# Redesigning an antibody Fv against holo-[acyl-carrier-protein] synthase

The target is holo-[acyl-carrier-protein] synthase from Verrucomicrobiae: MIFGTGIDIIDVARIGRVHSRWGEKFLNKFLRPDEIKYCQQQADPSPSIAARFAGKEAVSKAFGTGIGEKLNWHDLEIVHHERGRPMVRLHGKAKVLLMELGGKSVHISLSHSDGQAAAMAVLEG

The starting antibody Fv is: VH: EVQLVESGGGLVQPGGSLRLSCAASGYTFTDDEINWVRQAPGKGLEWVGWINDGTGKTTYAADFKRRFTFSLDTSKSTAYLQMNSLRAEDTAVYYCAKAELDDYYFYSYIDVWGQGTLVTVSS VL: DIQMTQSPSSLSASVGDRVTITCSASQDIKFALNWYQQKPGKAPKVLIYFANKLGSGVPSRFSGSGSGTDFTLTISSLQPEDFATYYCQQSYSDPTTFGQGTKVEIK

Co-folded model of the target and the binder:
């Protein structure tokens, strides 16, 4: 059963400008250490960073909370399991929230084109 | 407690130079952004520019980028504003200010202001 | 450059009054709007950031609202310490710009 869905689109150039201006402080605001490591291994990290921003926003919308008191950026982690599709790993408040809603799992899909990153999320119960 | 203290203001003749200091305490210079904002007597706030103390990157408002230069001494937790070719219209209180990045969509805001230092450019 | 226009330029009010100040941006700035309070002879202090989030230690009688181009600062019950000049600032793009200020005076 689908309990919620979310979608988000973000300008990759905007993410690139914030990253260029603020450096590691920006990344630490919403990425976990392994996500930072993954993004920094890319020749151009901006698309990977933007995709994770959009992914986490989409998940927050699927939970119906947005990012805030009930669900923080670091409660969500975008991971790539070997050569598989991206997945979201839940931490802290996100695990609690999933259980409170009676949810089973959260699924994501990430995409980007010229200048934009997009994500969708599905909360399944 | 984070504090910023400006110094180096005073009276200078037109065409002169002056270096302002902004001493930070209560935090160590890392990936933070120091803004310079000025306020002419009886007027509003005017942004001069910023320097990021971690990355060393700078941006200047167009009116200032030829005459004003930001620098840092990270060992002293101090930012500097070098002002050259000063004019009467540069008379103002100069503030240094620490910007912060919000947790929502990562826009900036100024969370700590120094007390300001007065620069008077007059014959 | 994004122009910020505040209204009114000044107002007189009594302790206990509800006060509203508006700030209009020349283009869509999303939620990238901050409010600062400046008392005579003092440095500015952040009141509101991200259009509607209270700065640390700011009393709950202050609130911000709006998005896009039109924003409002509200003081629900004016106190003696609130007589000051208020500035909005957009942080959507460089150069960041301030409104001209609104002076709130005791009636």
């Amino acid at each position: 059963m689908i309990f919620g869905t979310g979608i988000d689109i973000i300008d990759v150039a905007r993410i690139g400008r914030v990253h260029s201006r603020w450096g590691e402080k920006f990344l630490n605001k919403f990425l976990r250490p392994d996500e930072i490591k993954y993004c920094q291994q890319q020749a151009d990290p901006s698309p990977s960073i933007a995709a994770r921003f959009a992914g986490k926003e989409a998940v927050s919308k699927a939970f119906g909370t947005g990012i805030g008191e009930k669900l923080n950026w670091h409660d969500l982690e975008i991971v790539h399991h070997e050569r598989g599709r991206p997945m979201v790993r839940l931490h802290g408040k996100a695990k609690v929230l999933l259980m409170e809603l009676g949810g089973k799992s959260v699924h994501i899909s990430l995409s980007h084109s010229d200048g934009q990153a997009a994500a969708m999320a599905v909360l399944e119960g | 407690e984070v504090q910023l203290v400006e110094s180096g203001g005073g009276l200078v003749q037109p065409g002169g130079s002056l270096r302002l200091s902004c001493a930070a305490s209560g935090y160590t210079f890392t990936d933070d952004e120091i803004n310079w904002v000025r306020q002419a007597p009886g007027k509003g706030l005017e942004w001069v520019g910023w320097i990021n103390d971690g990355t060393g990157k700078t941006t200047y408002a167009a009116d200032f980028k030829r005459r004003f230069t930001f620098s840092l001494d990270t060992s002293k937790s101090t930012a500097y504003l070098q002002m050259n070719s000063l004019r009467a219209e540069d008379t103002a209180v100069y503030y240094c200010a620490k910007a912060e990045l919000d947790d929502y969509y990562f826009y900036s805001y100024i969370d700590v202001w120094g007390q300001g230092t007065l620069v008077t450019v007059s014959s | 450059d994004i122009q910020m226009t505040q209204s009114p330029s000044s107002l007189s009010a009594s302790v206990g009054d509800r006060v509203t100040i508006t700030c209009s941006a020349s283009q869509d700035i999303k939620f990238a709007l901050n409010w600062y309070q400046q008392k005579p002879g003092k440095a500015p202090k952040v009141l509101i950031y991200f259009a509607n989030k209270l700065g640390s230690g700011v009393p709950s009688r202050f609130s911000g609202s709006g998005s896009g181009t039109d924003f409002t600062l509200t003081i629900s019950s004016l106190q003696p310490e609130d007589f000051a000049t208020y500035y909005c600032q957009q942080s959507y793009s460089d150069p960041t710009t301030f409104g001209q200020g609104t002076k709130v005076e005791i009636k």

All structures and binding effects described here are computed rather than measured. Numbering is sequential along each chain. Binder residues carry VH or VL, and unprefixed residues belong to the target.

The site is mostly helical. Phe26, Phe30, Phe53 and Trp73 form an aromatic patch that meets CDR-H3. The site also offers Trp22, the acidic Glu57, and the basic Arg14, Arg21, Lys25 and Lys29. Each trial is compared with the baseline, the best design so far.

## VH Phe106→Leu

Does VH Phe106→Leu impair predicted binding? Yes, it does, and the baseline stays.

Leucine keeps the phenylalanine's contacts with Phe26, Lys29, Phe30 and Phe53 but misses Trp73. The smaller side chain probably fills this patch less well, and new contacts from VH Tyr104 and VH Tyr105 do not compensate.

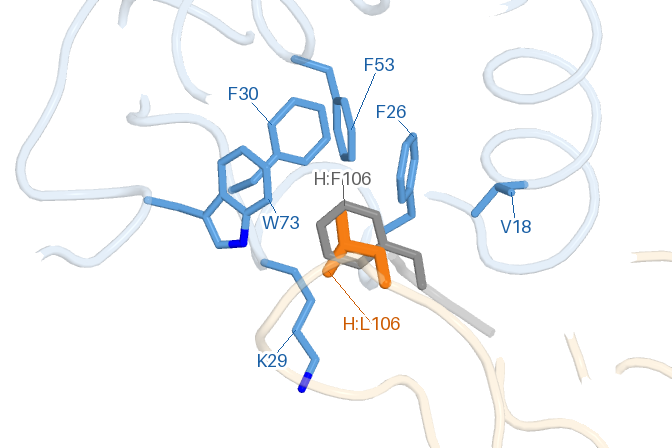
VH Phe106→Leu beside Phe26, Phe30, Phe53 and Trp73, with the old side chain gray, the new one orange and target residues blue. Here and below, any dashes link polar atoms that lie close in one sampled model; the text counts only contacts that most of the models share.

## VH Glu100→Tyr

Does VH Glu100→Tyr leave affinity intact? No, predicted affinity drops sharply, and the replacement is discarded.

Glutamate forms salt bridges with Lys25 and Lys29, which neutral tyrosine cannot do. Lost charge pairing is a plausible cause, though the tyrosine's position is too uncertain to interpret.

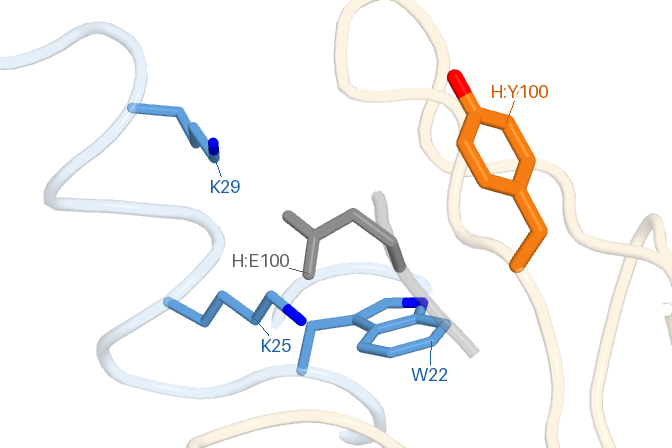
VH Glu100→Tyr with Trp22, Lys25 and Lys29.

## VH Tyr105→Pro

Does VH Tyr105→Pro weaken or strengthen binding? It strengthens predicted binding, giving a new baseline.

Tyrosine lies against Phe53 and hydrogen-bonds to Glu57 and, through its backbone, Arg14. Proline instead settles against Phe26, Lys29, Phe30, Phe53 and Trp73. VH Phe106 leaves Phe26, Lys29 and Phe30, while VH Tyr104 takes over the Glu57 bond and meets Phe53 and Trp73. Proline restricts the backbone, so the gain may come from rearranging the whole loop tip.

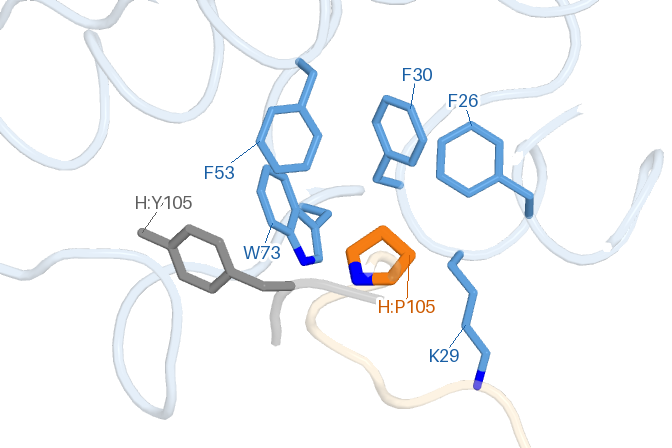
VH Tyr105→Pro near Phe26, Phe30, Phe53 and Trp73, with the old binder overlaid on the new pose.

## VH Tyr104→Arg

What happens to affinity when VH Tyr104→Arg is introduced? Predicted affinity falls steeply, so tyrosine stays.

Arginine could in principle pair with Glu57, but it finds no stable partner. The tyrosine's Glu57 hydrogen bond and packing against Phe53 and Trp73 disappear. VH Glu100 also loses its Lys29 salt bridge, and VH Asp103 its backbone bond to Trp73, suggesting that the ring helps position the loop.

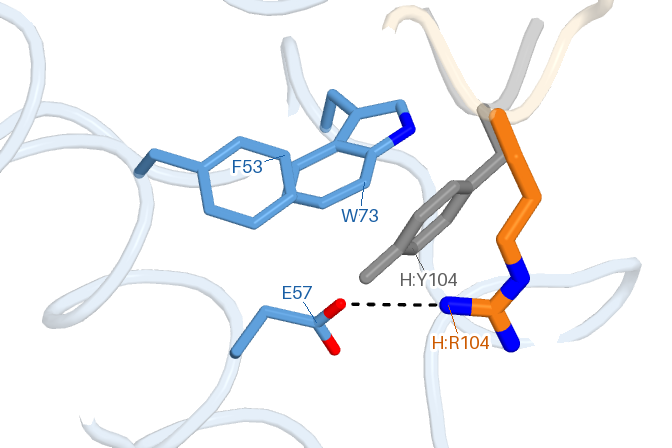
VH Tyr104→Arg with Phe53, Glu57 and Trp73.

## VH Glu33→Val, VH Trp50→Glu and VH Lys57→His

Would ordering VH Glu33→Val, VH Trp50→Glu and VH Lys57→His give a better binder? Yes, it is predicted to be better, and all three enter the baseline.

The salt bridge to Arg21 moves from VH position 33 in CDR-H1 to VH position 50 in CDR-H2, where tryptophan offers only packing. Valine retains contact with Trp22, and histidine rests against Ser20 in place of lysine's hydrogen bond. The gain comes even though VH Glu100 loses its Lys29 bridge. A better-placed acid and a nonpolar neighbour for Trp22 may help, but no single replacement can take the credit.

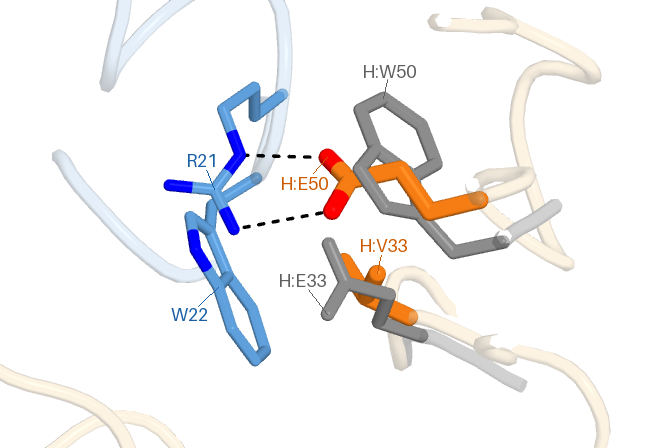
VH Glu33→Val and VH Trp50→Glu with Arg21 and Trp22.

## VH Asn52→Pro, VH Glu100→Asp and VL Tyr92→Val

Do VH Asn52→Pro, VH Glu100→Asp and VL Tyr92→Val impair binding? Yes, modelled binding is badly impaired, and none is kept.

Proline touches Arg21 but lacks asparagine's hydrogen bond to that residue's backbone. Aspartate keeps the Lys25 salt bridge, while valine in CDR-L3 gives up tyrosine's packing against Arg14. Their separate costs cannot be untangled here.

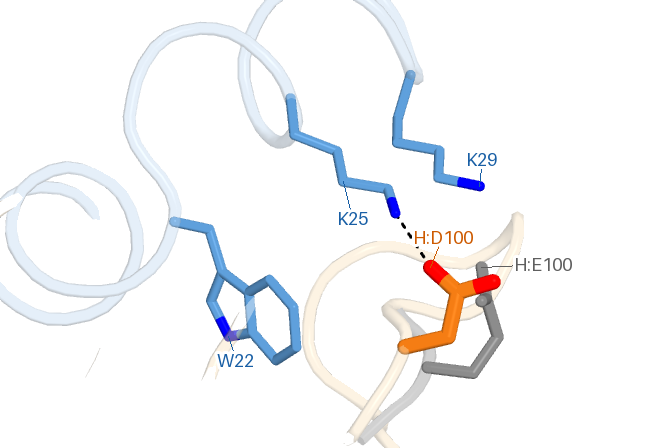
VH Glu100→Asp with Trp22, Lys25 and Lys29.

## VH Asn52→Asp

Does VH Asn52→Asp leave affinity intact? No, computed affinity drops greatly, and the baseline stands.

Aspartate touches Arg21 without the hydrogen bond to its backbone. It matches asparagine in size but lacks the amide donor, and its negative charge may be unwelcome near a backbone carbonyl.

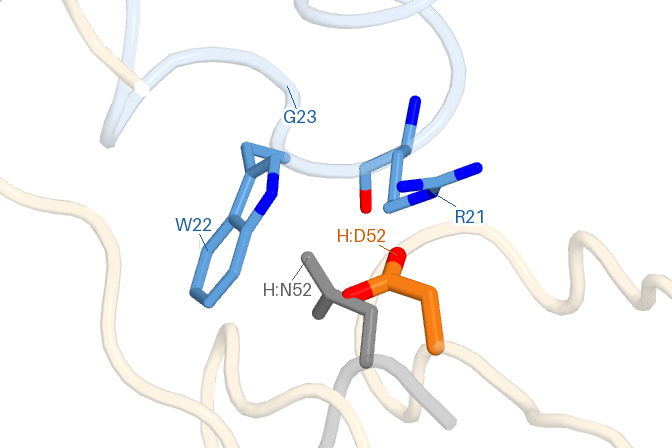
VH Asn52→Asp with Arg21, Trp22 and Gly23.

## VH Glu100→Asp, VH Tyr107→Phe and VH Ser108→Pro

Do VH Glu100→Asp, VH Tyr107→Phe and VH Ser108→Pro weaken or strengthen binding? They greatly weaken predicted binding and are dropped.

Locally, little looks amiss: aspartate still pairs with Lys25, phenylalanine gains contact with Arg14, and proline presses against Trp22, which serine only grazes. However, VH Pro105 loses Phe26 and Lys29, and VH Asp103 loses its backbone bond to Trp73. Together the replacements may unseat the loop tip.

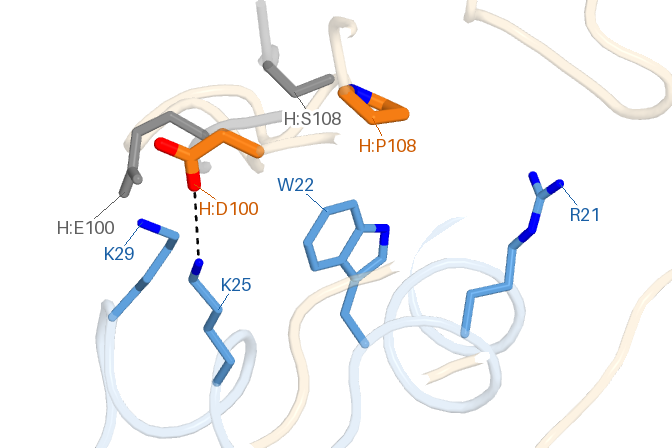
VH Glu100→Asp and VH Ser108→Pro with Arg21, Trp22, Lys25 and Lys29.

## VH Asn52→Gln

What happens to affinity with VH Asn52→Gln? Predicted affinity falls, so asparagine stays.

Glutamine keeps the amide, yet only brushes Arg21 and loses the bond to its backbone. VH His57 also leaves Ser20. The longer side chain may fit this space poorly.

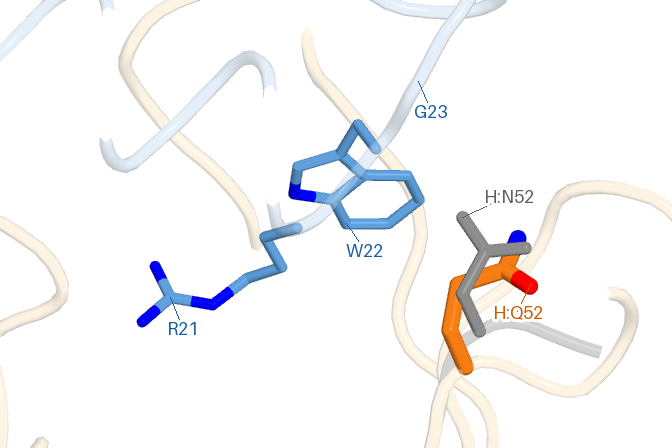
VH Asn52→Gln with Arg21, Trp22 and Gly23.

## VL Asp94→Ser

Would ordering VL Asp94→Ser give a better binder? No, the prediction is a roughly equivalent one, and the baseline is unchanged.

Serine loses aspartate's salt bridge to Arg21 and makes no lasting contact of its own. That bridge may be dispensable because VH Glu50 already pairs with the same arginine.

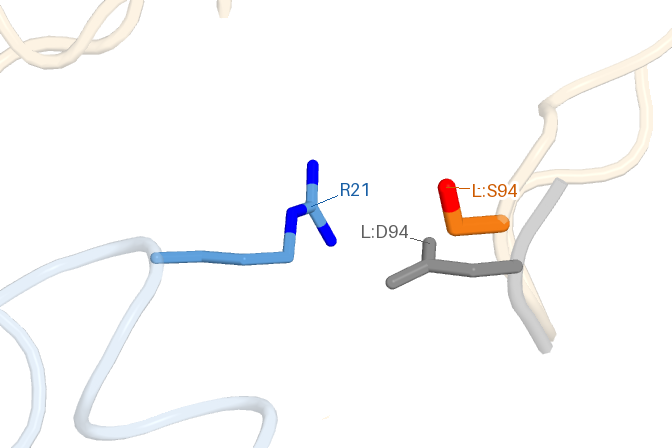
VL Asp94→Ser with Arg21.

## VH Tyr104→Thr

Does VH Tyr104→Thr impair binding? Yes, predicted binding is impaired, and tyrosine is retained.

Threonine has a hydroxyl too, but it makes no bond to Glu57 and only skims Phe53 and Trp73. Taken with the arginine result, this suggests that the position needs tyrosine's combination of a broad ring and a far-reaching hydroxyl.

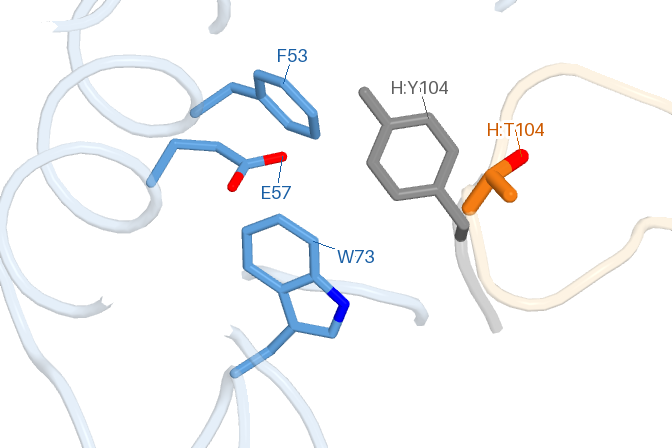
VH Tyr104→Thr with Phe53, Glu57 and Trp73.

## VH Phe106→Leu on the current baseline

Does VH Phe106→Leu leave this baseline's affinity intact? Predicted affinity actually increases, and leucine is carried forward.

With VH Pro105 in the aromatic patch, phenylalanine now lies against Ile10, Arg14, Ile15, Val18 and Phe53. Leucine keeps Arg14 and Phe53, releases the others and adds Phe26. Its smaller, branched shape may suit these surroundings better. The same replacement hurts in the starting design, so a result can reverse once a loop has moved.

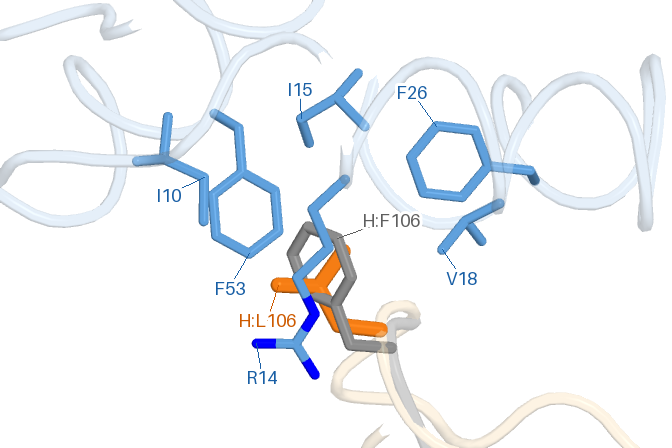
VH Phe106→Leu with Ile10, Arg14, Ile15, Val18, Phe26 and Phe53.

## VH Asp31→Gln, VH Asp103→Asn and VH Ser108→Asn

Do VH Asp31→Gln, VH Asp103→Asn and VH Ser108→Asn weaken or strengthen binding? Neither; predicted binding is about steady, and they are not adopted.

VH Gln31 turns a glancing contact into a hydrogen bond to the Glu24 backbone. VH Asn103 keeps the backbone bond to Trp73 but loses the Lys29 salt bridge, and VH Asn108 meets Trp22 as serine does. Gains and losses may cancel, or each may be small.

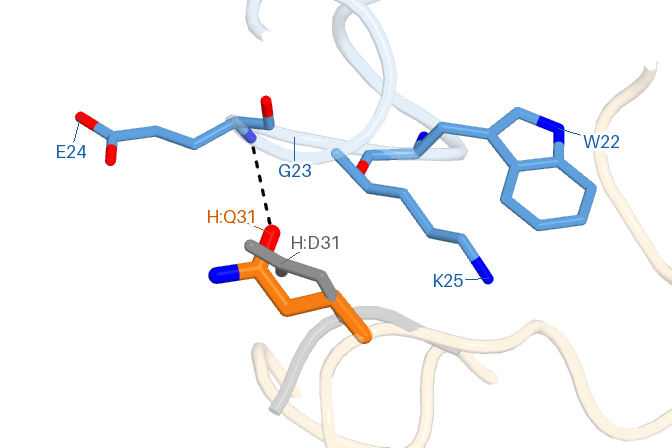
VH Asp31→Gln with Trp22, Gly23, Glu24 and Lys25.

## VH Asn52→Ala

What happens to affinity when VH Asn52→Ala is introduced? Predicted affinity holds roughly steady, and the baseline keeps asparagine.

Alanine trades the bond to the Arg21 backbone for simple packing, while VH Thr55 gains a bond to the Ser20 backbone and VH His57 reaches Arg21. Asparagine's bond therefore seems replaceable, at least on this baseline. The penalties for aspartate and glutamine may owe more to charge and length.

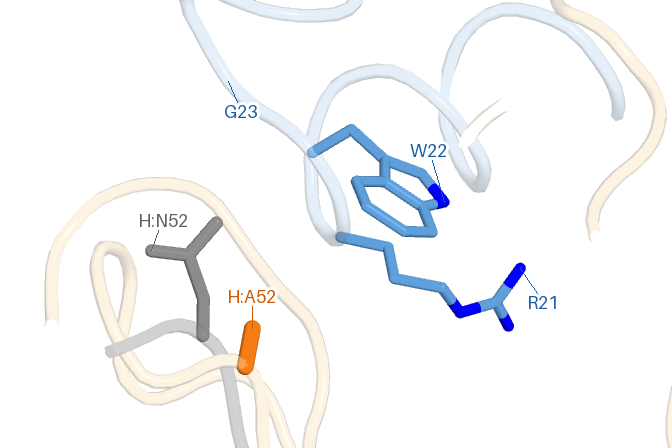
VH Asn52→Ala with Arg21, Trp22 and Gly23.

## The resulting design

The best design carries VH Glu33→Val, VH Trp50→Glu, VH Lys57→His, VH Tyr105→Pro and VH Phe106→Leu. It is predicted to bind far better than the starting Fv, with a confidently modelled interface.

Its sequence is: VH: EVQLVESGGGLVQPGGSLRLSCAASGYTFTDDVINWVRQAPGKGLEWVGEINDGTGHTTYAADFKRRFTFSLDTSKSTAYLQMNSLRAEDTAVYYCAKAELDDYPLYSYIDVWGQGTLVTVSS VL: DIQMTQSPSSLSASVGDRVTITCSASQDIKFALNWYQQKPGKAPKVLIYFANKLGSGVPSRFSGSGSGTDFTLTISSLQPEDFATYYCQQSYSDPTTFGQGTKVEIK

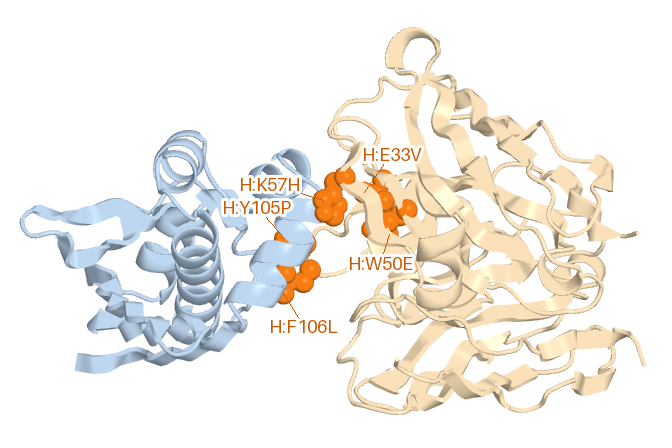
The whole final complex, with the target pale blue, the binder pale orange and side chains that differ from the start as orange spheres.

## What this target wants from a binder

The predictions favor a CDR-H3 that fits the aromatic patch closely. VH Pro105 occupies the patch, VH Tyr104 covers Phe53 and Trp73 while bonding to Glu57, and VH Leu101 adds nonpolar packing against Trp22 and Phe26. At VH position 106, leucine is preferred in the proline-containing loop and phenylalanine in the original one.

Around that core, the favored design meets basic residues with acids: VH Glu50 for Arg21, VH Asp32 and VH Glu100 for Lys25, and VH Asp103 for Lys29. The support for VH Glu50 comes jointly with VH Val33 and VH His57, and the extra bridge from VL Asp94 appears optional. VH position 52 suits a small, neutral residue, either asparagine or alanine.

The predictions argue against arginine or threonine at VH position 104, tyrosine at VH position 100, and aspartate or glutamine at VH position 52. VH Glu100→Asp also deserves caution, since both combinations containing it fare far worse, although it is never tried alone.